User: The target is the probable GTP-binding protein EngB from Mycoplasma pneumoniae.

Target sequence: MEARFLKSASDLESCPQDSVKEVCFMGRSNVGKSSLINAFFQKKLAKTSATPGRTQLLNFFEYNRKRFVDLPGYGFAKLSKVQKEAITNLLTQFLNFRQNLTGVVLVIDSGVVTVQDQEVVKTILQTGLNFLVIANKFDKLNQSERFHTQNKLAHFLKVNPNKCLFVSAKTGYNLQVMHKQIFELFKADGQAI

Starting nanobody: EVQLVESGGGLVEAGGSLRLSCVASGLTSSIGALAWFRQVPGQEREFVSHINLVRDKTYYADSVKGRFTISRDNAKNAMYLQMNELKPDDTAVYYCAATPPSYDSSSFRIVYDFWGQGTQVTVSS

Backbone model:
């Protein structure tokens, strides 16, 4: 059914204390994560802040009887060292130790893939969580860039290419495929049952 | 107070095996991961393996995958590293480590705050 906001949490201890499975959204600041989440929910629930990274909260939502968690963006250059470390620590703890978490949607910018993105992917791989890499802003790439990016994204991130999906939240490109694949993250990887 | 004590190191010929042990005391319910690292003098500490207790997942560095096995015995509060097909390049001081409740970090890697004193492993050719 329609997506709705549940609550915010500032740490693992204030997250919901139940056994409901969760899929989270991660991404560097300014990759269009909030816009993509709103497109996924088909409703404006995730706030598109003019100051990305200023809100260091985990935001919980329910959509079609599933729980989703919007995590703070990483890598915003204008944050203090203390703020960057707090966000990195929260994200690292959530990925490694949030018992309810079963899948990760990593949102990246198709045209700007960073060492921080690579580090996050390595962390996800080490956890064994199911995941999907959503490469956003595909509409901003020219023909040459699109060709090069498709070949080098999976290589740079060191993931199987079938874990990557190129989309544009702005134009709607591939969002229907994304919608289906995000829900598939609740299933065991490689298993029909 | 968490304390970690390694044992089982020693001298072994190439191709041989050793089993390292790490006995922990003072563990709380907040410990989420246990790990092995190693260090050669003059080099940075190298990740070897971990158990993520929340994910029930083991992970190995590429250099040891297939040769080393990490395991845990809850009844003995012990963690083990079974090292098979040892090579001279495996010569190092081996440390066990545990992650506490959160501390600041500038990376997306697990930060380990509790460390043992280390046990020497020497592999002769």
């Amino acid at each position: 059914m329609e997506a709705r906001f549940l609550k915010s949490a500032s740490d693992l201890e204030s997250c919901p204390q139940d056994s409901v499975k969760e899929v989270c959204f991660m991404g560097r600041s300014n990759v269009g994560k909030s816009s993509l989440i709103n497109a996924f929910f088909q409703k404006k629930l995730a706030k598109t802040s003019a100051t990305p990274g200023r809100t260091q909260l985990l935001n919980f939502f329910e959509y079609n009887r599933k729980r989703f968690v919007d995590l703070p963006g990483y890598g915003f250059a204008k944050l203090s060292k203390v703020q960057k470390e707090a966000i990195t620590n929260l994200l690292t703890q959530f990925l490694n130790f949030r018992q309810n978490l079963t899948g990760v949607v990593l949102v990246i910018d198709s045209g700007v893939v960073t060492v921080q993105d690579q580090e996050v992917v390595k962390t996800i791989l080490q956890t064994g969580l199911n995941f999907l890499v959503i490469a956003n802003k595909f509409d901003k790439l020219n023909q040459s860039e699109r060709f090069h990016t498709q070949n080098k994204l999976a290589h740079f991130l060191k993931v199987n290419p079938n874990k990557c999906l190129f989309v544009s939240a702005k134009t709607g490109y591939n969002l229907q495929v994304m919608h289906k694949q995000i829900f598939e993250l609740f299933k065991a990887d490689g298993q029909a049952i | 107070e968490v304390q970690l004590v390694e044992s089982g190191g020693g001298l072994v010929e190439a191709g041989g095996s050793l089993r390292l042990s790490c006995v922990a005391s003072g563990l709380t319910s907040s410990i989420g991961a246990l790990a092995w690292f190693r260090q050669v003098p003059g080099q940075e500490r190298e990740f070897v393996s971990h158990i993520n207790l929340v994910r029930d997942k083991t992970y190995y560095a590429d250099s040891v995958k297939g040769r080393f096995t990490i395991s845990r015995d809850n009844a003995k509060n012990a963690m083990y590293l079974q090292m098979n097909e040892l090579k001279p390049d495996d010569t190092a001081v081996y440390y066990c480590a545990a992650t506490p409740p959160s501390y600041d970090s500038s990376s997306f890697r697990i930060v380990y705050d509790f460390w043992g004193q280390g046990t020497q492993v020497t592999v002769s050719s």

Model: Every structure and binding outcome here is a computed prediction, not a measurement.

User: Tell me what changing nanobody phenylalanine 108 to valine and arginine 109 to leucine does to affinity.

Model: In CDR3, Phe108 nestles against target Tyr74, Thr88, Leu91 and Val120, its backbone hydrogen-bonding to Thr123; Arg109 grazes target Thr92. Predicted affinity drops sharply. No reliable pose emerges, possibly because valine cannot fill the ring's space.

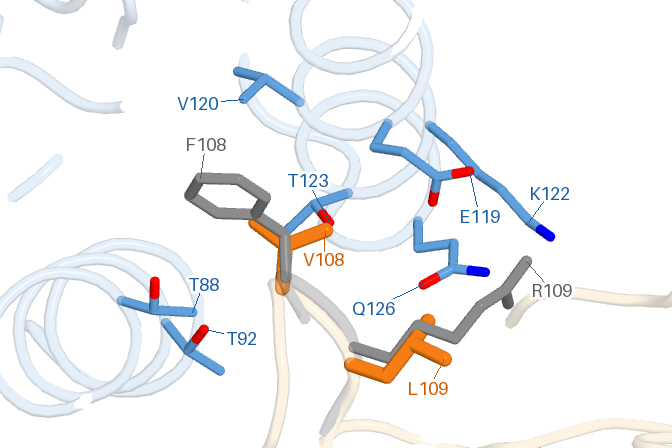
Phenylalanine 108 to valine and arginine 109 to leucine (old gray, new orange), near target Thr88 and Val120 (blue). Dashes in these pictures mark polar contacts in a single prediction; the text counts only contacts that most of the models share.

User: Would arginine 55 to serine, serine 102 to asparagine and phenylalanine 108 to tyrosine be a step backward?

Model: CDR2's Arg55 hydrogen-bonds to the target backbone at Phe94, Leu95 and Arg98 and touches Thr127 and Leu129; CDR3's Ser102 brushes target Gln93. Yes, predicted binding worsens greatly. The pose is unresolved; serine is probably too short for arginine's bonds.

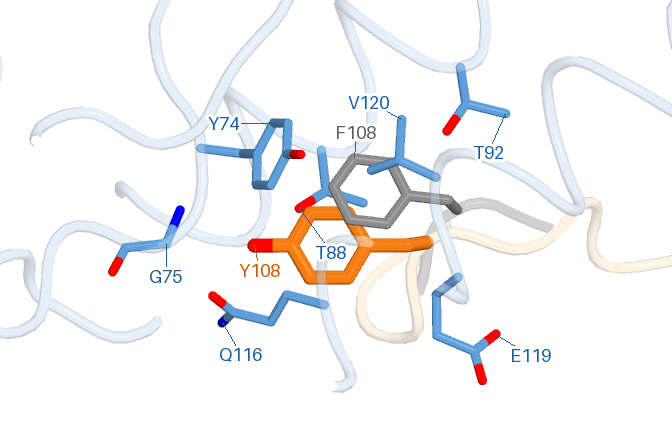
Phenylalanine 108 to tyrosine, near target Tyr74 and Val120.

User: Briefly: valine 54 to lysine, arginine 55 to histidine, phenylalanine 108 to threonine, and binding?

Model: CDR2's Val54 rests against target Phe97 and Gln99. Modelled binding is severely impaired. No dependable complex forms, perhaps because two loops are disturbed at once.

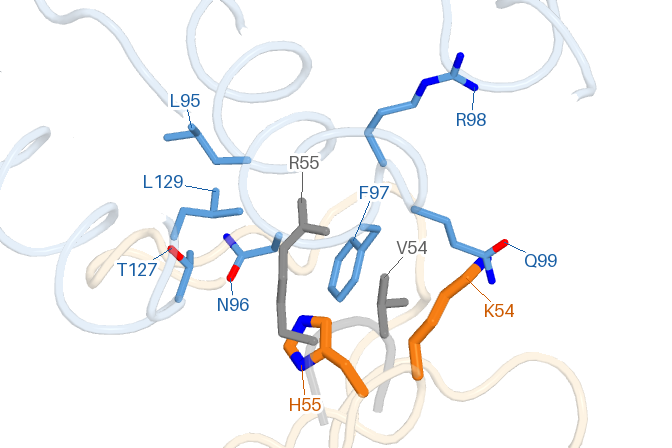
Arginine 55 to histidine and valine 54 to lysine, overlaid on the parent's pose near target Phe97 and Gln99.

User: What do arginine 55 to lysine, serine 102 to asparagine and tyrosine 103 to aspartate do to affinity?

Model: CDR3's Tyr103 bonds through its backbone to target Asn89. Expected affinity falls steeply. The pose is uncertain; lysine keeps arginine's charge but lacks its branched hydrogen-bonding tip, which may contribute.

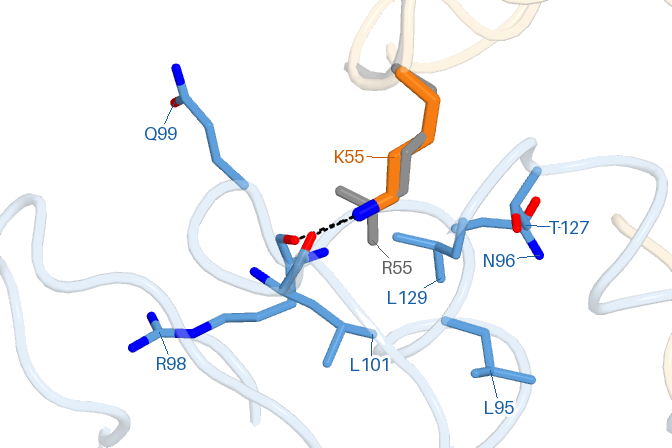
Arginine 55 to lysine, near target Leu95 and Arg98.

User: Would just arginine 55 to lysine and phenylalanine 108 to tyrosine be a setback?

Model: The originals hold the target's backbone and hydrophobic patch, respectively. Yes, predicted binding worsens. Lys55 bonds to target Arg98 and Leu101 but misses Phe94 and Leu95, while Tyr108 loses target Tyr74 and Leu91. Even similar side chains seem to fit less well, though either could be responsible.

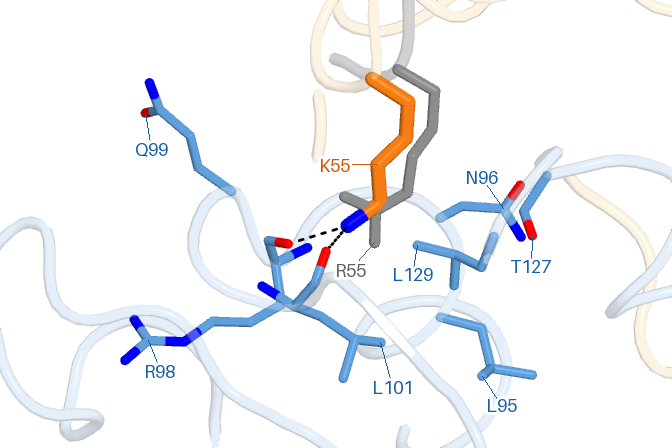
Arginine 55 to lysine, near target Arg98 and Leu101.

User: Briefly: valine 54 to lysine, serine 102 to threonine and phenylalanine 108 to arginine?

Model: Val54 and Phe108 cover nonpolar target residues, including Phe97 and Leu91. Computed binding suffers badly. No credible pose appears; burying charges there is probably costly.

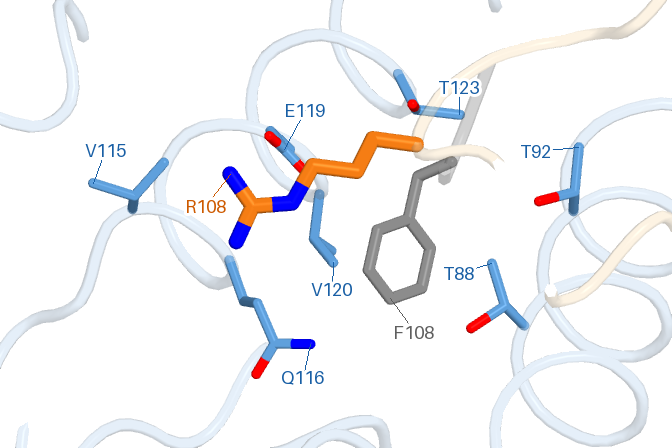
Phenylalanine 108 to arginine, overlaid on the parent's pose near target Glu119 and Val120.

User: Tell me how isoleucine 31 to threonine and alanine 33 to methionine affect affinity.

Model: In CDR1, Ile31 has no lasting contact, and Ala33 touches target Phe97. Predicted affinity rises, making this the parent. Met33 still meets Phe97, perhaps covering the ring better. Nanobody His50 gains a bond to target Gln126, while nanobody Asn52 loses one to target Asn96. Neither change is tested alone.

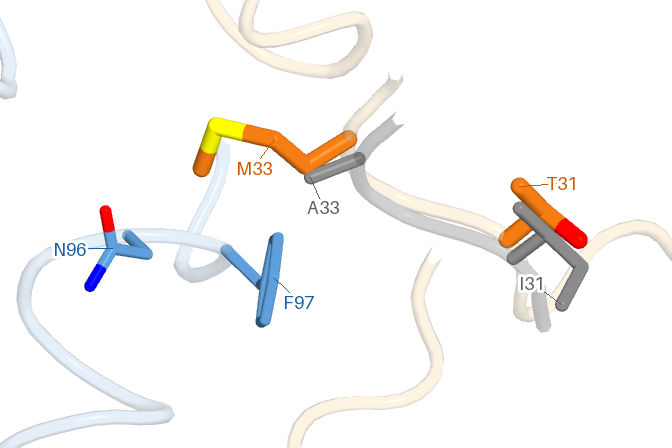
Alanine 33 to methionine and isoleucine 31 to threonine, with target Asn96 and Phe97.

User: Would serine 105 to arginine and phenylalanine 108 to lysine be a step backward?

Model: CDR3's Ser105 skims target Glu85 and Thr88; Phe108 occupies the hydrophobic patch. Yes, modelled binding weakens. Arg105 finds no stable partner and Lys108 only grazes target Asn89, so vacating the patch is the likely cost.

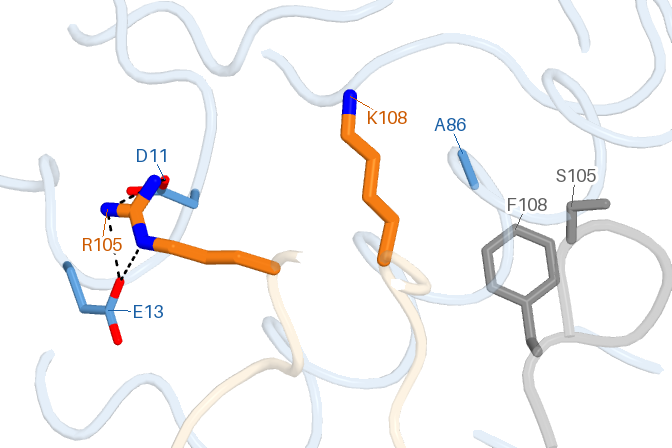
Phenylalanine 108 to lysine and serine 105 to arginine, with the parent overlaid on the new pose, near target Asp11, Glu13 and Ala86.

User: In short: proline 101 to isoleucine, tyrosine 103 to serine and aspartate 104 to arginine?

Model: Of these CDR3 residues, only Tyr103 makes steady contact, with target Asn89, Thr92 and Gln93. Predicted binding improves, and this becomes the parent. Ile101 reaches target Phe97, Ser103's backbone bonds to target Gln93, and Arg104 makes little contact. Unchanged Ser105 now bonds to target Asn89, suggesting the loop settles differently.

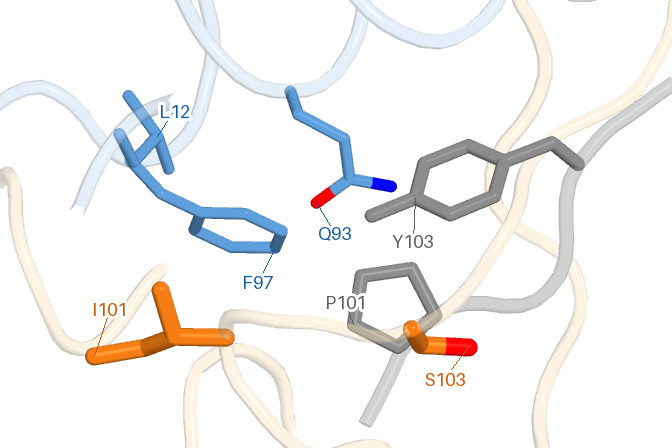
Tyrosine 103 to serine and proline 101 to isoleucine, with the parent overlaid on the new pose, near target Gln93 and Phe97.

User: What do lysine 57 to glutamine and phenylalanine 108 to serine do to affinity?

Model: CDR2's Lys57 brushes target Thr127 and Gly128; Phe108 still fills its patch. Expected affinity falls. Gln57 sits closer to both residues, but Ser108 loses target Tyr74, Leu91 and Val120, probably outweighing that gain.

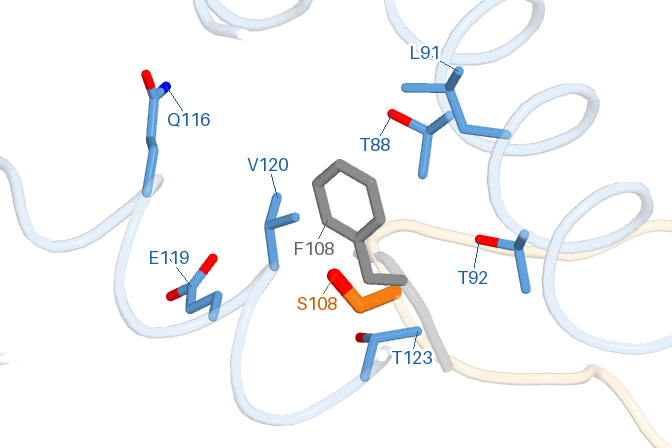
Phenylalanine 108 to serine, near target Leu91 and Val120.

User: Would glycine 32 to valine, proline 100 to isoleucine and arginine 104 to serine set the binder back?

Model: Gly32 and Pro100 graze target Phe97; Arg104 skims target Asn89 and Gln93. No, the prediction is more like standing still, so the parent stays. Val32 gains contact with Phe97 while nanobody Ile101 loses it, plausibly an even trade.

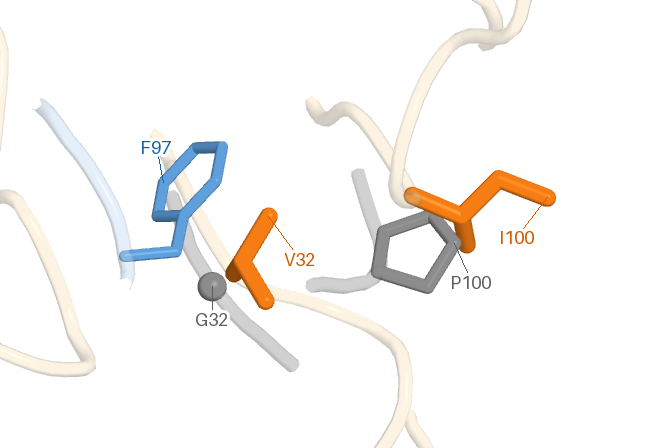
Glycine 32 to valine and proline 100 to isoleucine, with target Phe97.

User: Briefly: asparagine 52 to tyrosine, valine 54 to glutamine and arginine 55 to glutamine?

Model: These CDR2 residues hold the target stretch around Asn96 and Phe97. Predicted binding is greatly impaired. Tyr52 bonds to target Asn96 and Gln54 to target Gln99, but the bonds from positions 52 and 55 to the target backbone vanish, probably the main loss.

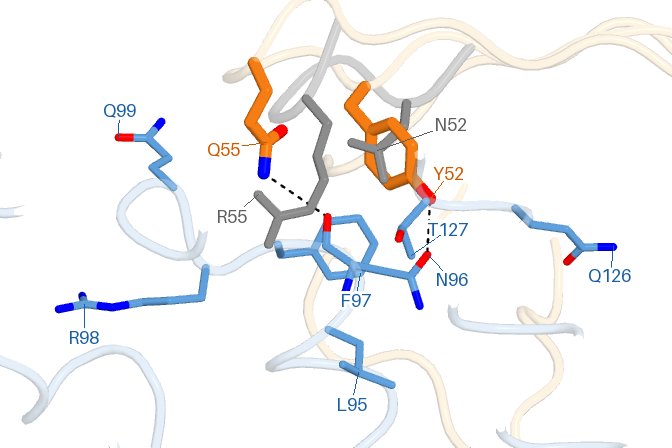
Arginine 55 to glutamine and asparagine 52 to tyrosine, near target Asn96 and Gln99.

User: Tell me what glycine 32 to leucine, valine 54 to tyrosine and serine 107 to asparagine do.

Model: Gly32 and Val54 border target Phe97; Ser107 brushes target Thr88. Computed affinity drops sharply. Leu32 and Tyr54 meet Phe97, nanobody Ile101 loses it, and Asn107 touches target Glu119. Crowding is possible, but the contacts don't explain so large a fall.

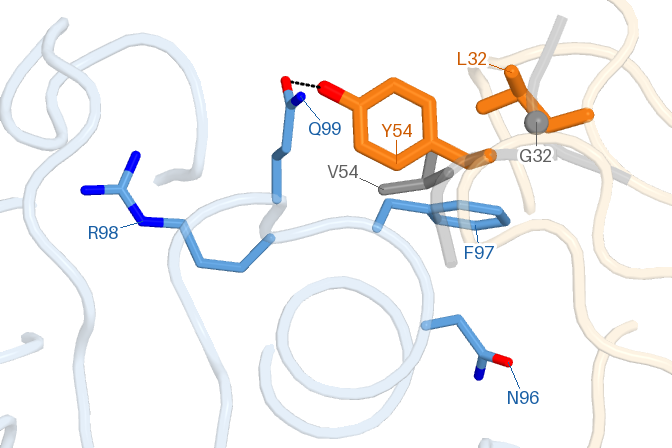
Valine 54 to tyrosine and glycine 32 to leucine, near target Phe97 and Gln99.

User: Would isoleucine 101 to leucine and phenylalanine 108 to isoleucine be a step backward?

Model: Ile101 leans on target Phe97, and Phe108 on the hydrophobic patch. Yes, predicted binding worsens. Leu101 keeps its contact, whereas Ile108 retains target Leu91 but loses Tyr74, Thr88 and Val120. Hydrophobicity without the ring's shape seems insufficient.

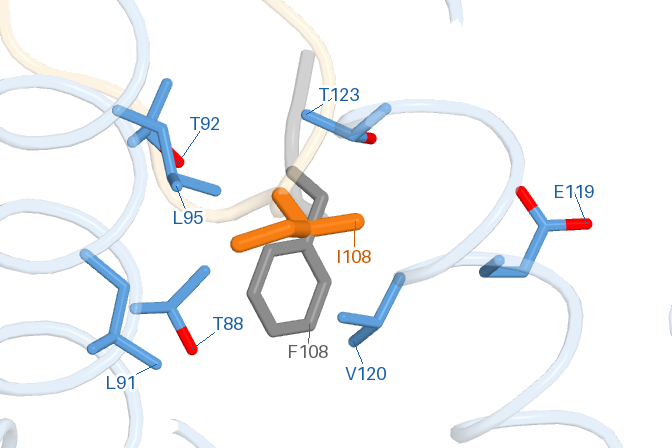
Phenylalanine 108 to isoleucine, near target Leu91 and Thr123.

User: Briefly: isoleucine 101 to lysine, serine 106 to isoleucine, and binding?

Model: Ile101 touches target Phe97; Ser106 has no steady partner. Modelled binding improves, giving a new parent. Lys101 still meets Phe97, perhaps through its long aliphatic stem or a cation–pi interaction, and Ile106 stays unengaged. Nanobody Arg55 trades a backbone bond at target Phe94 for one at Asn96. The contacts leave the gain largely unexplained.

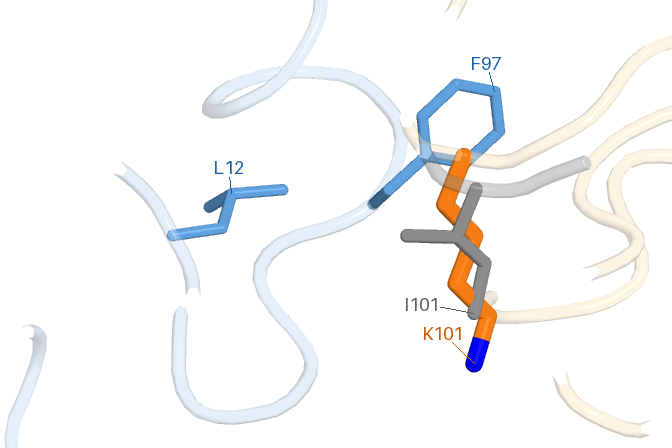
Isoleucine 101 to lysine, near target Leu12 and Phe97.

User: What do lysine 57 to tyrosine, serine 105 to glutamine and phenylalanine 108 to aspartate do to affinity?

Model: Lys57 grazes target Thr127, Ser105 bonds to target Asn89 and Thr92, and Phe108 fills its patch. Predicted affinity falls. Tyr57 adds contact, but Gln105 loses serine's side-chain bonds, and Asp108 exchanges packing for likely repulsion from target Glu119.

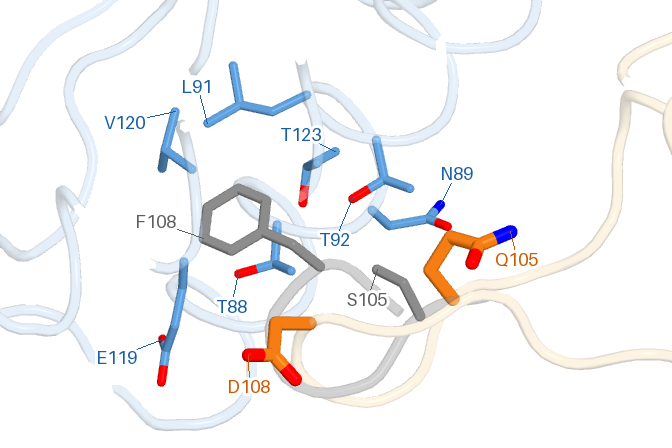
Phenylalanine 108 to aspartate and serine 105 to glutamine, near target Asn89, Thr92 and Glu119.

User: Which design is best overall?

Model: The one carrying Thr31, Met33, Lys101, Ser103, Arg104 and Ile106. It is predicted to bind far better than the start, with a confidently modelled interface.

Final nanobody: EVQLVESGGGLVEAGGSLRLSCVASGLTSSTGMLAWFRQVPGQEREFVSHINLVRDKTYYADSVKGRFTISRDNAKNAMYLQMNELKPDDTAVYYCAATPKSSRSISFRIVYDFWGQGTQVTVSS

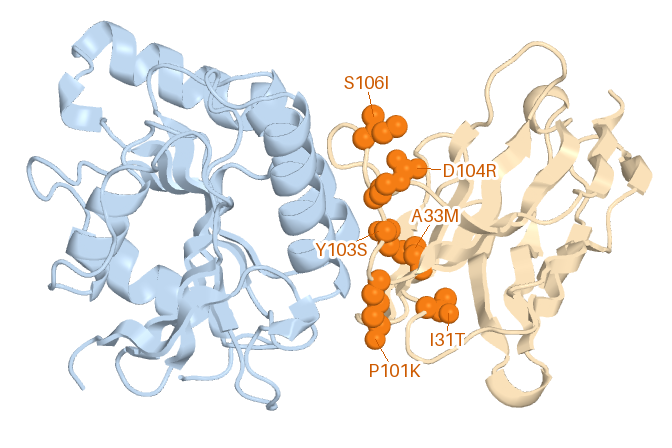
The final complex, with the target pale blue, the nanobody pale orange and changed side chains as orange spheres.

User: What does this target want from a binder?

Model: The predictions favor two nanobody anchors: Phe108, with its ring against target Tyr74, Thr88, Leu91 and Val120, and Arg55, donating hydrogen bonds to the target backbone around Leu95 and Arg98. Every variant replacing either fares worse, though always alongside other changes.

Around target Phe97, they favor side chains offering aliphatic surface, as nanobody Met33, Val54, Lys101 and Ile110 do. Compact polar residues, nanobody Asn52, Ser103 and Ser105, suit the target helix bearing Asn89, Thr92, Gln93 and Asn96.

They argue against small, polar or charged residues at nanobody position 108, shorter ones at 55 and, more tentatively, bulkier ones at 54.